# Exploring a nanobody interface with an S24 family peptidase

The target is an S24 family peptidase from Paraburkholderia.

Target sequence: MDASKARPVFVVDTSRSLENEEQYAGDSKPVSSVKYASIATDDPGAFLIPVTDATMSPRYRPGEHVLVEPGEKYEAGDDVYVQLRRGERMIRELMSLDGLAIELAAHNCPGEPRVRIPLSDVQFIYYVSHAVPPRRIKTLSLG

Starting nanobody, numbered sequentially along the chain: EVQLVESGGGLVQAGGSLRLSCVASGITLKNRIMAWYRQPPGNERDWVATIPGGAPLYADSVKGRFTVSRDNAKNTLYLQMNSLEPEDTATYYCWDYENMIWGQGTLVTVSS

Backbone model:
């Protein structure tokens, strides 16, 4: 990847909707800082989310962030960031996809079966590209 | 419905200046992470600048020449472009990071 194409990619507030079908119209809350990393990506919509639990360990460990690329195609075998219409969000491996449902699995849940989720329950599915280590995360003071 | 509308593009000679505007409707721009991208003819969109609610960040190719600002009263994002070069020729787009939406773009042509 050409390092001259690196740009800031921001950590987004996962408590706020990232839904393509619902638009957020209100004021963004005032914050004193934002987190980002300089990452070469071809996806202008790319963003970072924190890994907060061990469900995808060791591939994605708590304290890391992952790069989410909403404009990239995903297929079985990829890791995905999924939001359900009820609001639940997760990072999972996409085990299969058909025209009606997806099957998801966590890396670090031995003995748990794949979970089948109807597409009608899914708000979005976004491709997860790779982990970003904590040392790469920068804080920008906003004032 | 959230919409972003860019304007202010046109033909300018090298060394000249332009100010682009991006008027937002359906959202409030205050404190929102907004960006400018550009698409040179026959090429992919390239990142130009981001204003994350505070001090802007710029691509190396435009630092010192371009300035992003916003006017919260007019709900408008600006891109001031100085010392323009032919390589700055592109369609310029504003981007709302939170809703992941583009405007329709405004064409800037820089002639020698």
């Amino acid at each position: 990847m050409d390092a001259s194409k690196a740009r800031p990619v921001f950590v987004v507030d996962t408590s706020r909707s990232l839904e393509n079908e619902e638009q957020y119209a209100g004021d963004s809350k005032p914050v004193s800082s934002v987190k980002y990393a300089s990452i070469a990506t071809d996806d202008p919509g790319a963003f970072l989310i924190p890994v907060t639990d061990a469900t995808m360990s060791p591939r994605y460990r708590p304290g890391e962030h992952v790069l989410v690329e909403p404009g990239e195609k995903y297929e079985a075998g990829d890791d995905v960031y999924v939001q359900l219409r009820r609001g639940e969000r997760m990072i999972r491996e996409l085990m299969s996809l058909d025209g009606l449902a997806i099957e998801l699995a966590a890396h670090n849940c031995p003995g748990e079966p794949r979970v089948r989720i109807p597409l009608s329950d899914v708000q979005f599915i976004y491709y997860v590209s790779h982990a970003v280590p904590p040392r790469r995360i920068k804080t920008l003071s906003l004032g | 419905e959230v919409q972003l509308v860019e304007s202010g593009g046109g033909l300018v000679q090298a060394g000249g200046s332009l100010r682009l505007s991006c008027v937002a409707s359906g959202i409030t721009l205050k404190n929102r992470i907004m960006a400018w991208y550009r698409q040179p003819p026959g090429n992919e969109r390239d990142w130009v600048a981001t204003i994350p609610g505070g001090a802007p960040l710029y691509a190396d190719s435009v630092k010192g020449r371009f300035t992003v600002s916003r006017d919260n009263a007019k709900n408008t994002l600006y891109l001031q472009m100085n010392s323009l070069e032919p390589e700055d020729t592109a369609t310029y787009y504003c981007w709302d990071y939170e809703n992941m939406i583009w405007g329709q773009g405004t064409l800037v042509t820089v002639s020698s």

The structures and outcomes described here come from a structural model, so they are plausible predictions that no experiment has checked.

## CDR2 and CDR3 around the target's F10

What does T50N, in the binder's CDR2, do? It makes predicted binding much weaker. The binder's T50 rests against the target's F10, and with asparagine there the model finds no reliable placement for the nanobody. Threonine has a methyl group to offer an aromatic ring, whereas asparagine ends in a polar amide, which probably suits this spot poorly.

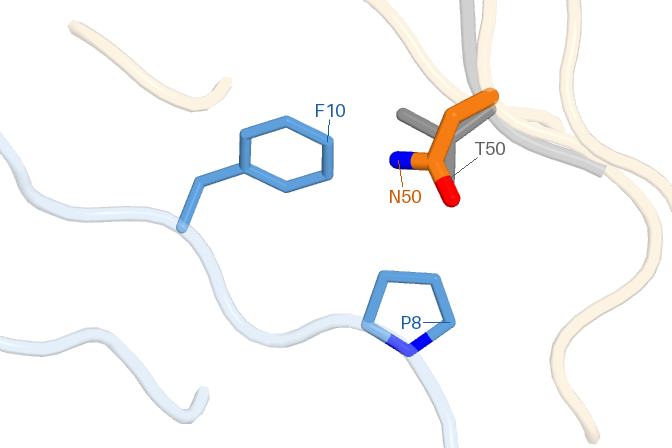
T50N near the target's P8 and F10, with the old side chain in gray, the new one in orange and target residues in blue. Here and below, any dashes link polar atoms that lie close in one sampled model; a bond that most other predictions lack is treated as absent in the text.

How does T28N/Y97F fare, with one substitution in CDR1 and one in CDR3? Predicted binding is weaker, so the starting design stays. In that design, binder T28 touches target D27 and binder Y97 touches target F10. The mutant gains an amide at 28 and loses a hydroxyl at 97, but its pose is too uncertain to show which matters.

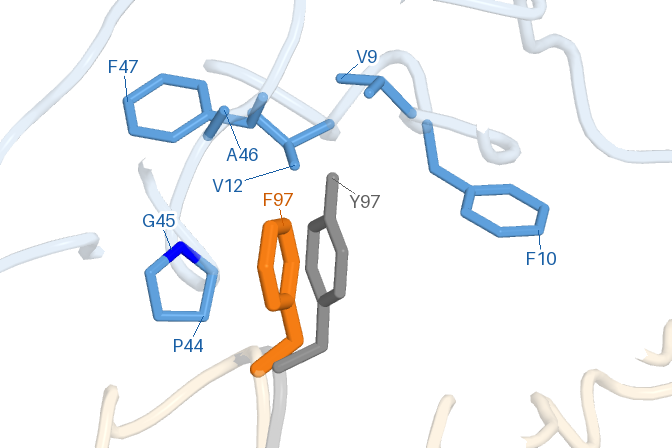
Y97F laid onto the earlier design's pose, with the target's F10, V12, G45 and F47 among the residues shown.

What about I27T/G53W? This mutant is predicted to bind far more weakly. Binder I27 has no consistent partner, and binder G53 only grazes target L142. Replacing glycine with tryptophan could crowd the interface or strain CDR2, while threonine could unsettle CDR1. With no dependable structure, neither can be singled out.

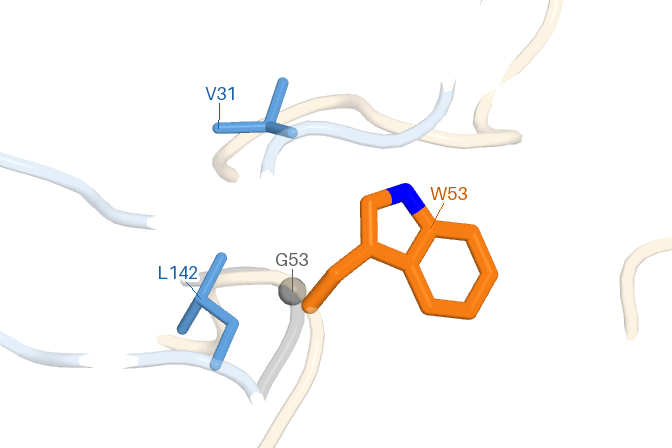
G53W beside the target's V31 and L142.

## The CDR1 and CDR3 loops

Does T28N matter on its own? Predicted binding is about the same, and the substitution is not kept. The binder's contact simply moves from target D27 to neighboring G26. This suggests that the earlier loss with T28N/Y97F comes from Y97F in the starting design, or from the combination.

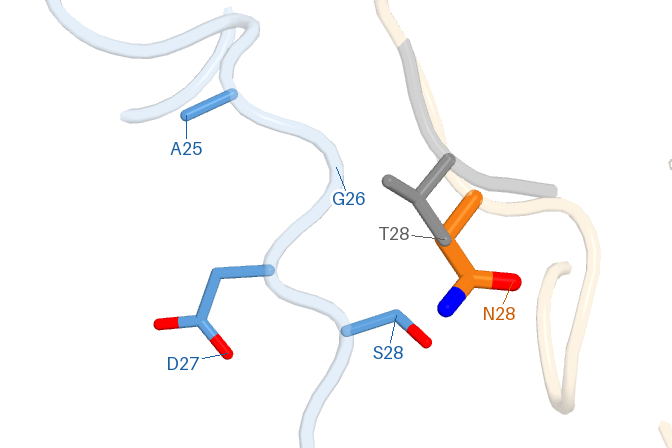
T28N alongside the target's A25, G26, D27 and S28.

What happens when CDR3 takes Y97W/E98L? The result is weaker predicted binding. Beforehand, binder Y97 meets target F10 and binder E98 forms a hydrogen bond with target S28; afterward, the model cannot settle on a complex. Leucine's side chain cannot make that bond and tryptophan needs more room, so either could contribute.

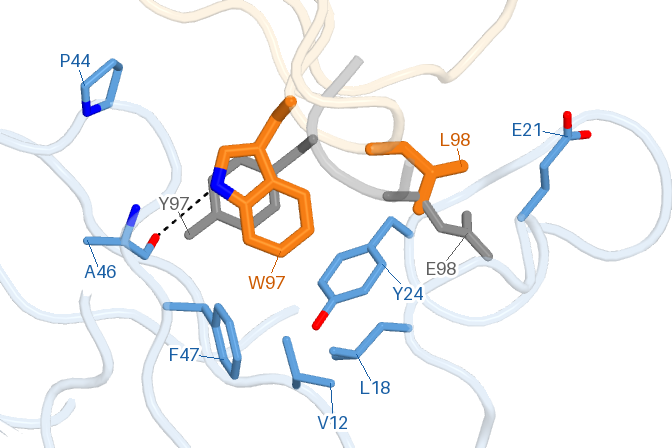
Y97W/E98L with target residues including V12, L18, Y24 and F47.

How does the interface respond to I33T in CDR1? Predicted binding weakens. Binder I33 is another neighbor of target F10, and the mutant has no trustworthy pose. Threonine keeps isoleucine's branching but is shorter and more polar, so it likely covers the ring less well.

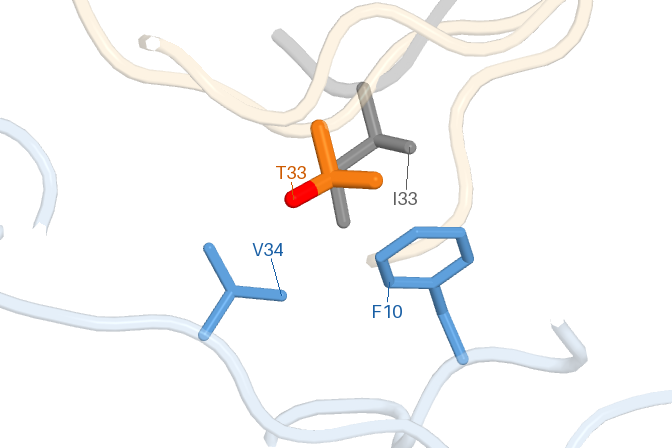
I33T near the target's F10 and V34.

And I27P, earlier in the same loop? It is predicted to bind more weakly than the starting nanobody, which remains the best design so far. Contacts do not explain this, since binder I27 has no lasting target partner and the mutant's placement is uncertain. Proline restricts the backbone and might distort CDR1.

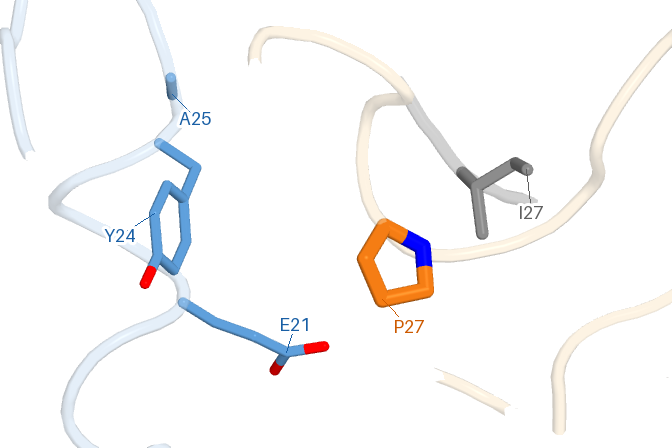
I27P with the target's E21, Y24 and A25.

## The target's strands and neighboring loops

What comes of R32N/L57F, spanning CDR1 and CDR2? Predicted binding is stronger, and this mutant becomes the best design so far. Binder R32 only brushes target S28, and N32 has no steady partner. Binder F57 keeps leucine's contacts with target P8, F10 and L140 and also reaches Y36. A broad aromatic ring on this hydrophobic patch is a plausible source of the gain, though neither substitution is tested alone.

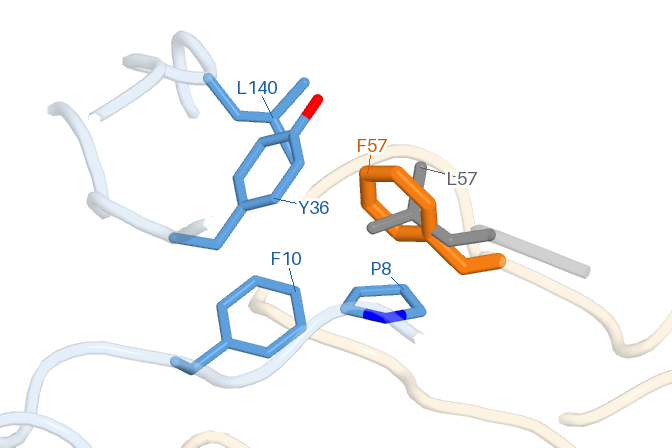
L57F among the target's P8, F10, Y36 and L140.

From there, what does F57D/Y97S do? Predicted binding becomes far weaker, and the pair is dropped. In the best design so far, binder F57 covers target P8, F10, Y36 and L140, while binder Y97 lies against target F10, V12 and F47. The mutant cannot be placed with confidence. Exchanging both rings for a charge and a small hydroxyl probably leaves these nonpolar surfaces without suitable partners.

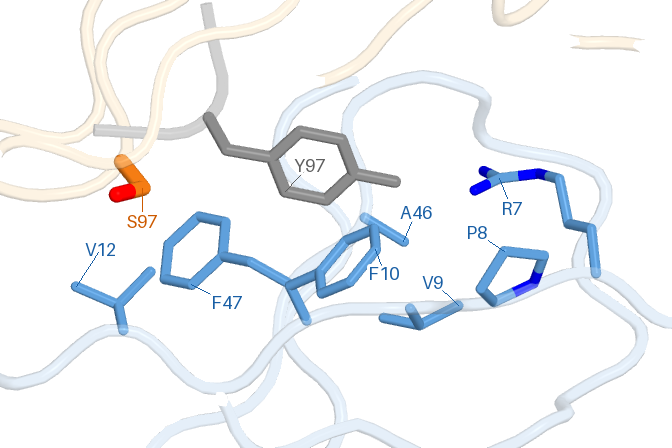
Y97S with target residues including P8, F10, V12 and F47.

What is the effect of G54N/E98D? It strengthens predicted binding, and both substitutions are carried forward. Binder position 54 gives up a faint touch on target L142. The shorter acid at binder position 98 still skims target V12 and R16, but no longer D13. Elsewhere, binder P52 exchanges target L140 for V34, and binder Y37 loses its packing against target R7. These small rearrangements offer no clear explanation for the gain.

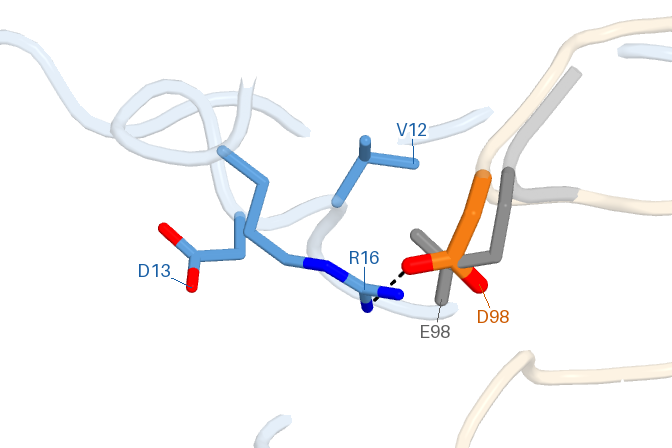
E98D near the target's V12, D13 and R16.

## CDR3 and the target's F47

What does Y97F do alone in this background? Predicted binding is much stronger, making this the best design so far. Binder Y97 contacts target F10 and F47, whereas F97 sits against G45 and F47, and the nanobody shifts. Removing the hydroxyl may let the ring settle on a largely nonpolar surface without burying a polar group.

In the shifted pose, binder T50 reaches target P8, binder P52 meets target L142, and binder W95 forms a hydrogen bond to the backbone of target P44. In exchange, binder Y37 loses its bond to that backbone, binder R45 leaves P44, and binder P52 leaves target V34. The same substitution weakens predicted binding when paired with T28N in the starting design, so its value appears to depend on the surrounding sequence.

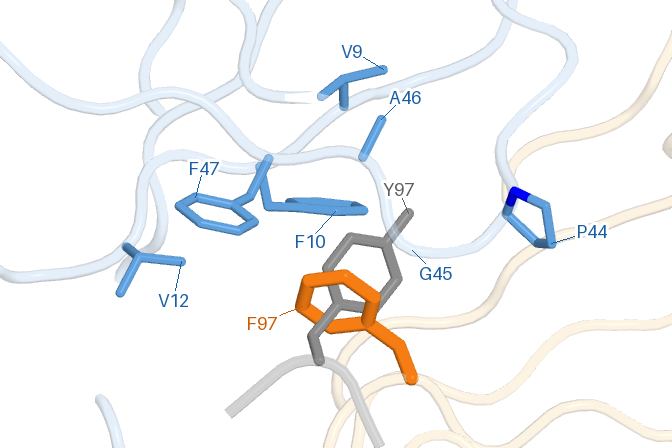
Y97F amid the target's F10, V12, P44, G45 and F47.

## CDR2 and its neighboring loops

How does P52R/F97L compare? Predicted binding is much weaker, and neither substitution stays. Binder P52 nestles against target F10 and L142, but arginine makes only glancing contact with D13, S33 and V34. Binder position 97 moves from target G45 and F47 to F10 and V12.

As the pose shifts, binder I33 loses target F10 and binder Y37 loses its hydrogen bond to target R7. New contacts from binder R45 and W47 apparently do not compensate, nor does separating binder E44 from the like-charged target D42.

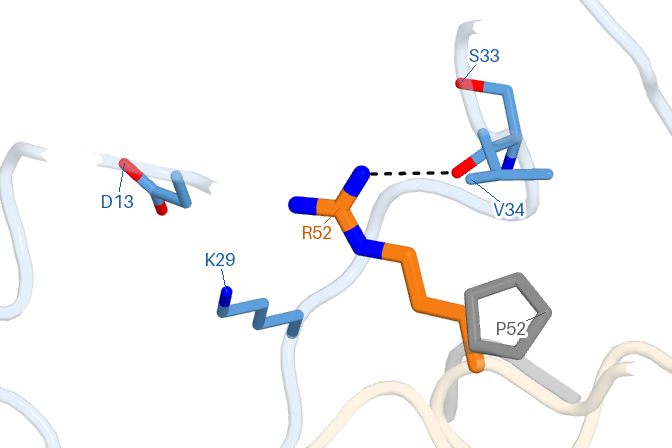
P52R with the old binder laid onto the new pose, near the target's D13, K29, S33 and V34.

Does K30E/P56T make a difference? Predicted binding is essentially unchanged, and the pair is not adopted. Neither binder position holds a steady contact before or after, which may be why a charge reversal and the loss of a proline are tolerated.

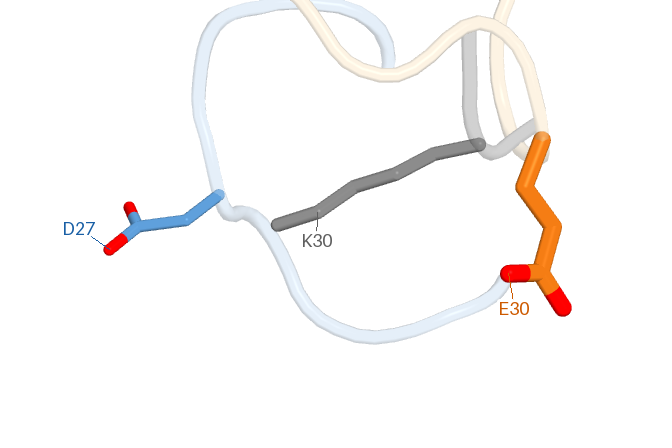
K30E with the target's D27.

What about the single substitution P52S? It leaves predicted binding far weaker and is discarded. The nanobody adopts a different pose, with binder S52 against target V34 instead of F10 and L142. Proline's rigid, nonpolar ring probably both fits that patch and holds CDR2 in shape, jobs that serine is poorly equipped to do.

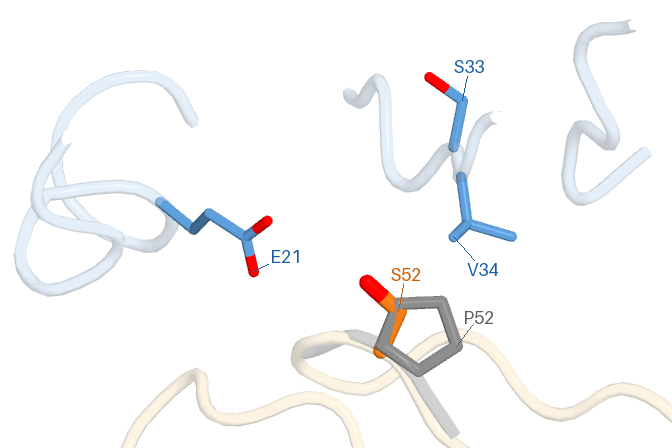
P52S with the old binder laid onto the new pose, near the target's E21, S33 and V34.

Where does G53L/F97I lead? The mutant has much weaker predicted binding than the best design so far. Binder L53 touches target V31, S33, V34 and L142, where glycine hardly reaches L142. Binder I97 meets target F10 rather than G45 and F47. The pose shifts, costing binder T50, P52 and W95 the contacts they gain with Y97F. Bulk at 53, the missing ring at 97, or both could be responsible, and leucine's extra contacts are evidently not enough.

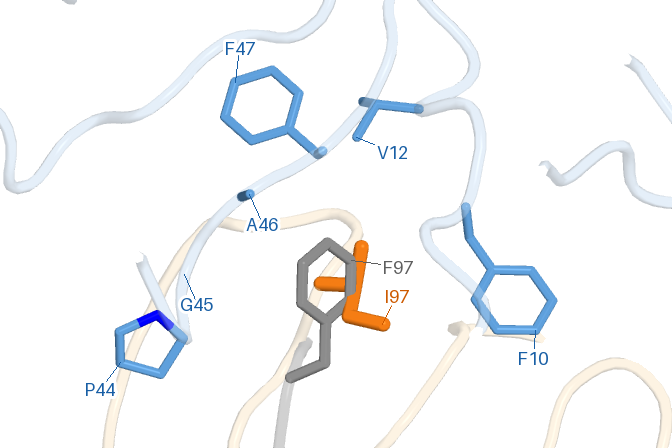
F97I with the target's F10, V12, G45 and F47.

## The whole interface

The best design overall carries R32N/G54N/L57F/Y97F/E98D. Its interface is modelled with confidence, and its predicted binding is much stronger than the starting nanobody's.

Final sequence: EVQLVESGGGLVQAGGSLRLSCVASGITLKNNIMAWYRQPPGNERDWVATIPGNAPFYADSVKGRFTVSRDNAKNTLYLQMNSLEPEDTATYYCWDFDNMIWGQGTLVTVSS

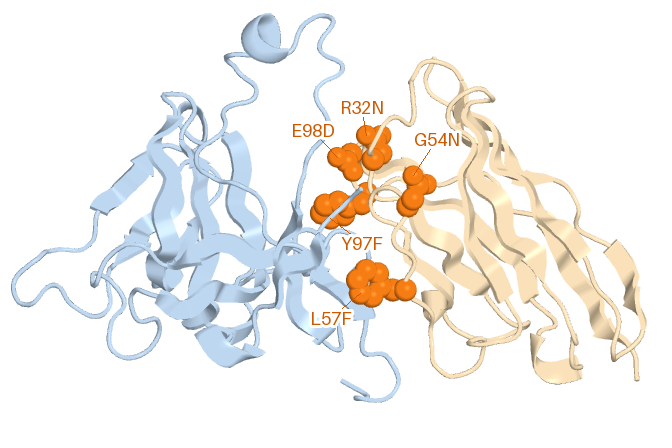
The final complex, with the target in pale blue, the binder in pale orange and side chains that differ from the start as orange spheres.

The predictions favor a binder that covers the target's P8, F10, Y36, L140 and L142 with mostly nonpolar side chains. That means hydrophobic I33, compact T50 and rigid P52 around target F10, and probably an aromatic ring at binder position 57. Against target G45 and F47, they favor phenylalanine at binder position 97, at least once the other retained substitutions are present.

Binder residues that are never varied complete the modelled interface. Y37 forms a hydrogen bond with target R7, W47 lies over target R7 and P8, W95 and W102 meet target P44, and D46 makes a salt bridge with target K5.

The predictions argue against making the binder more polar around target F10 and against proline at binder position 27. On the less certain evidence of paired substitutions, they also disfavor bulk at binder position 53, a charge at 57 and a nonaromatic side chain at 97.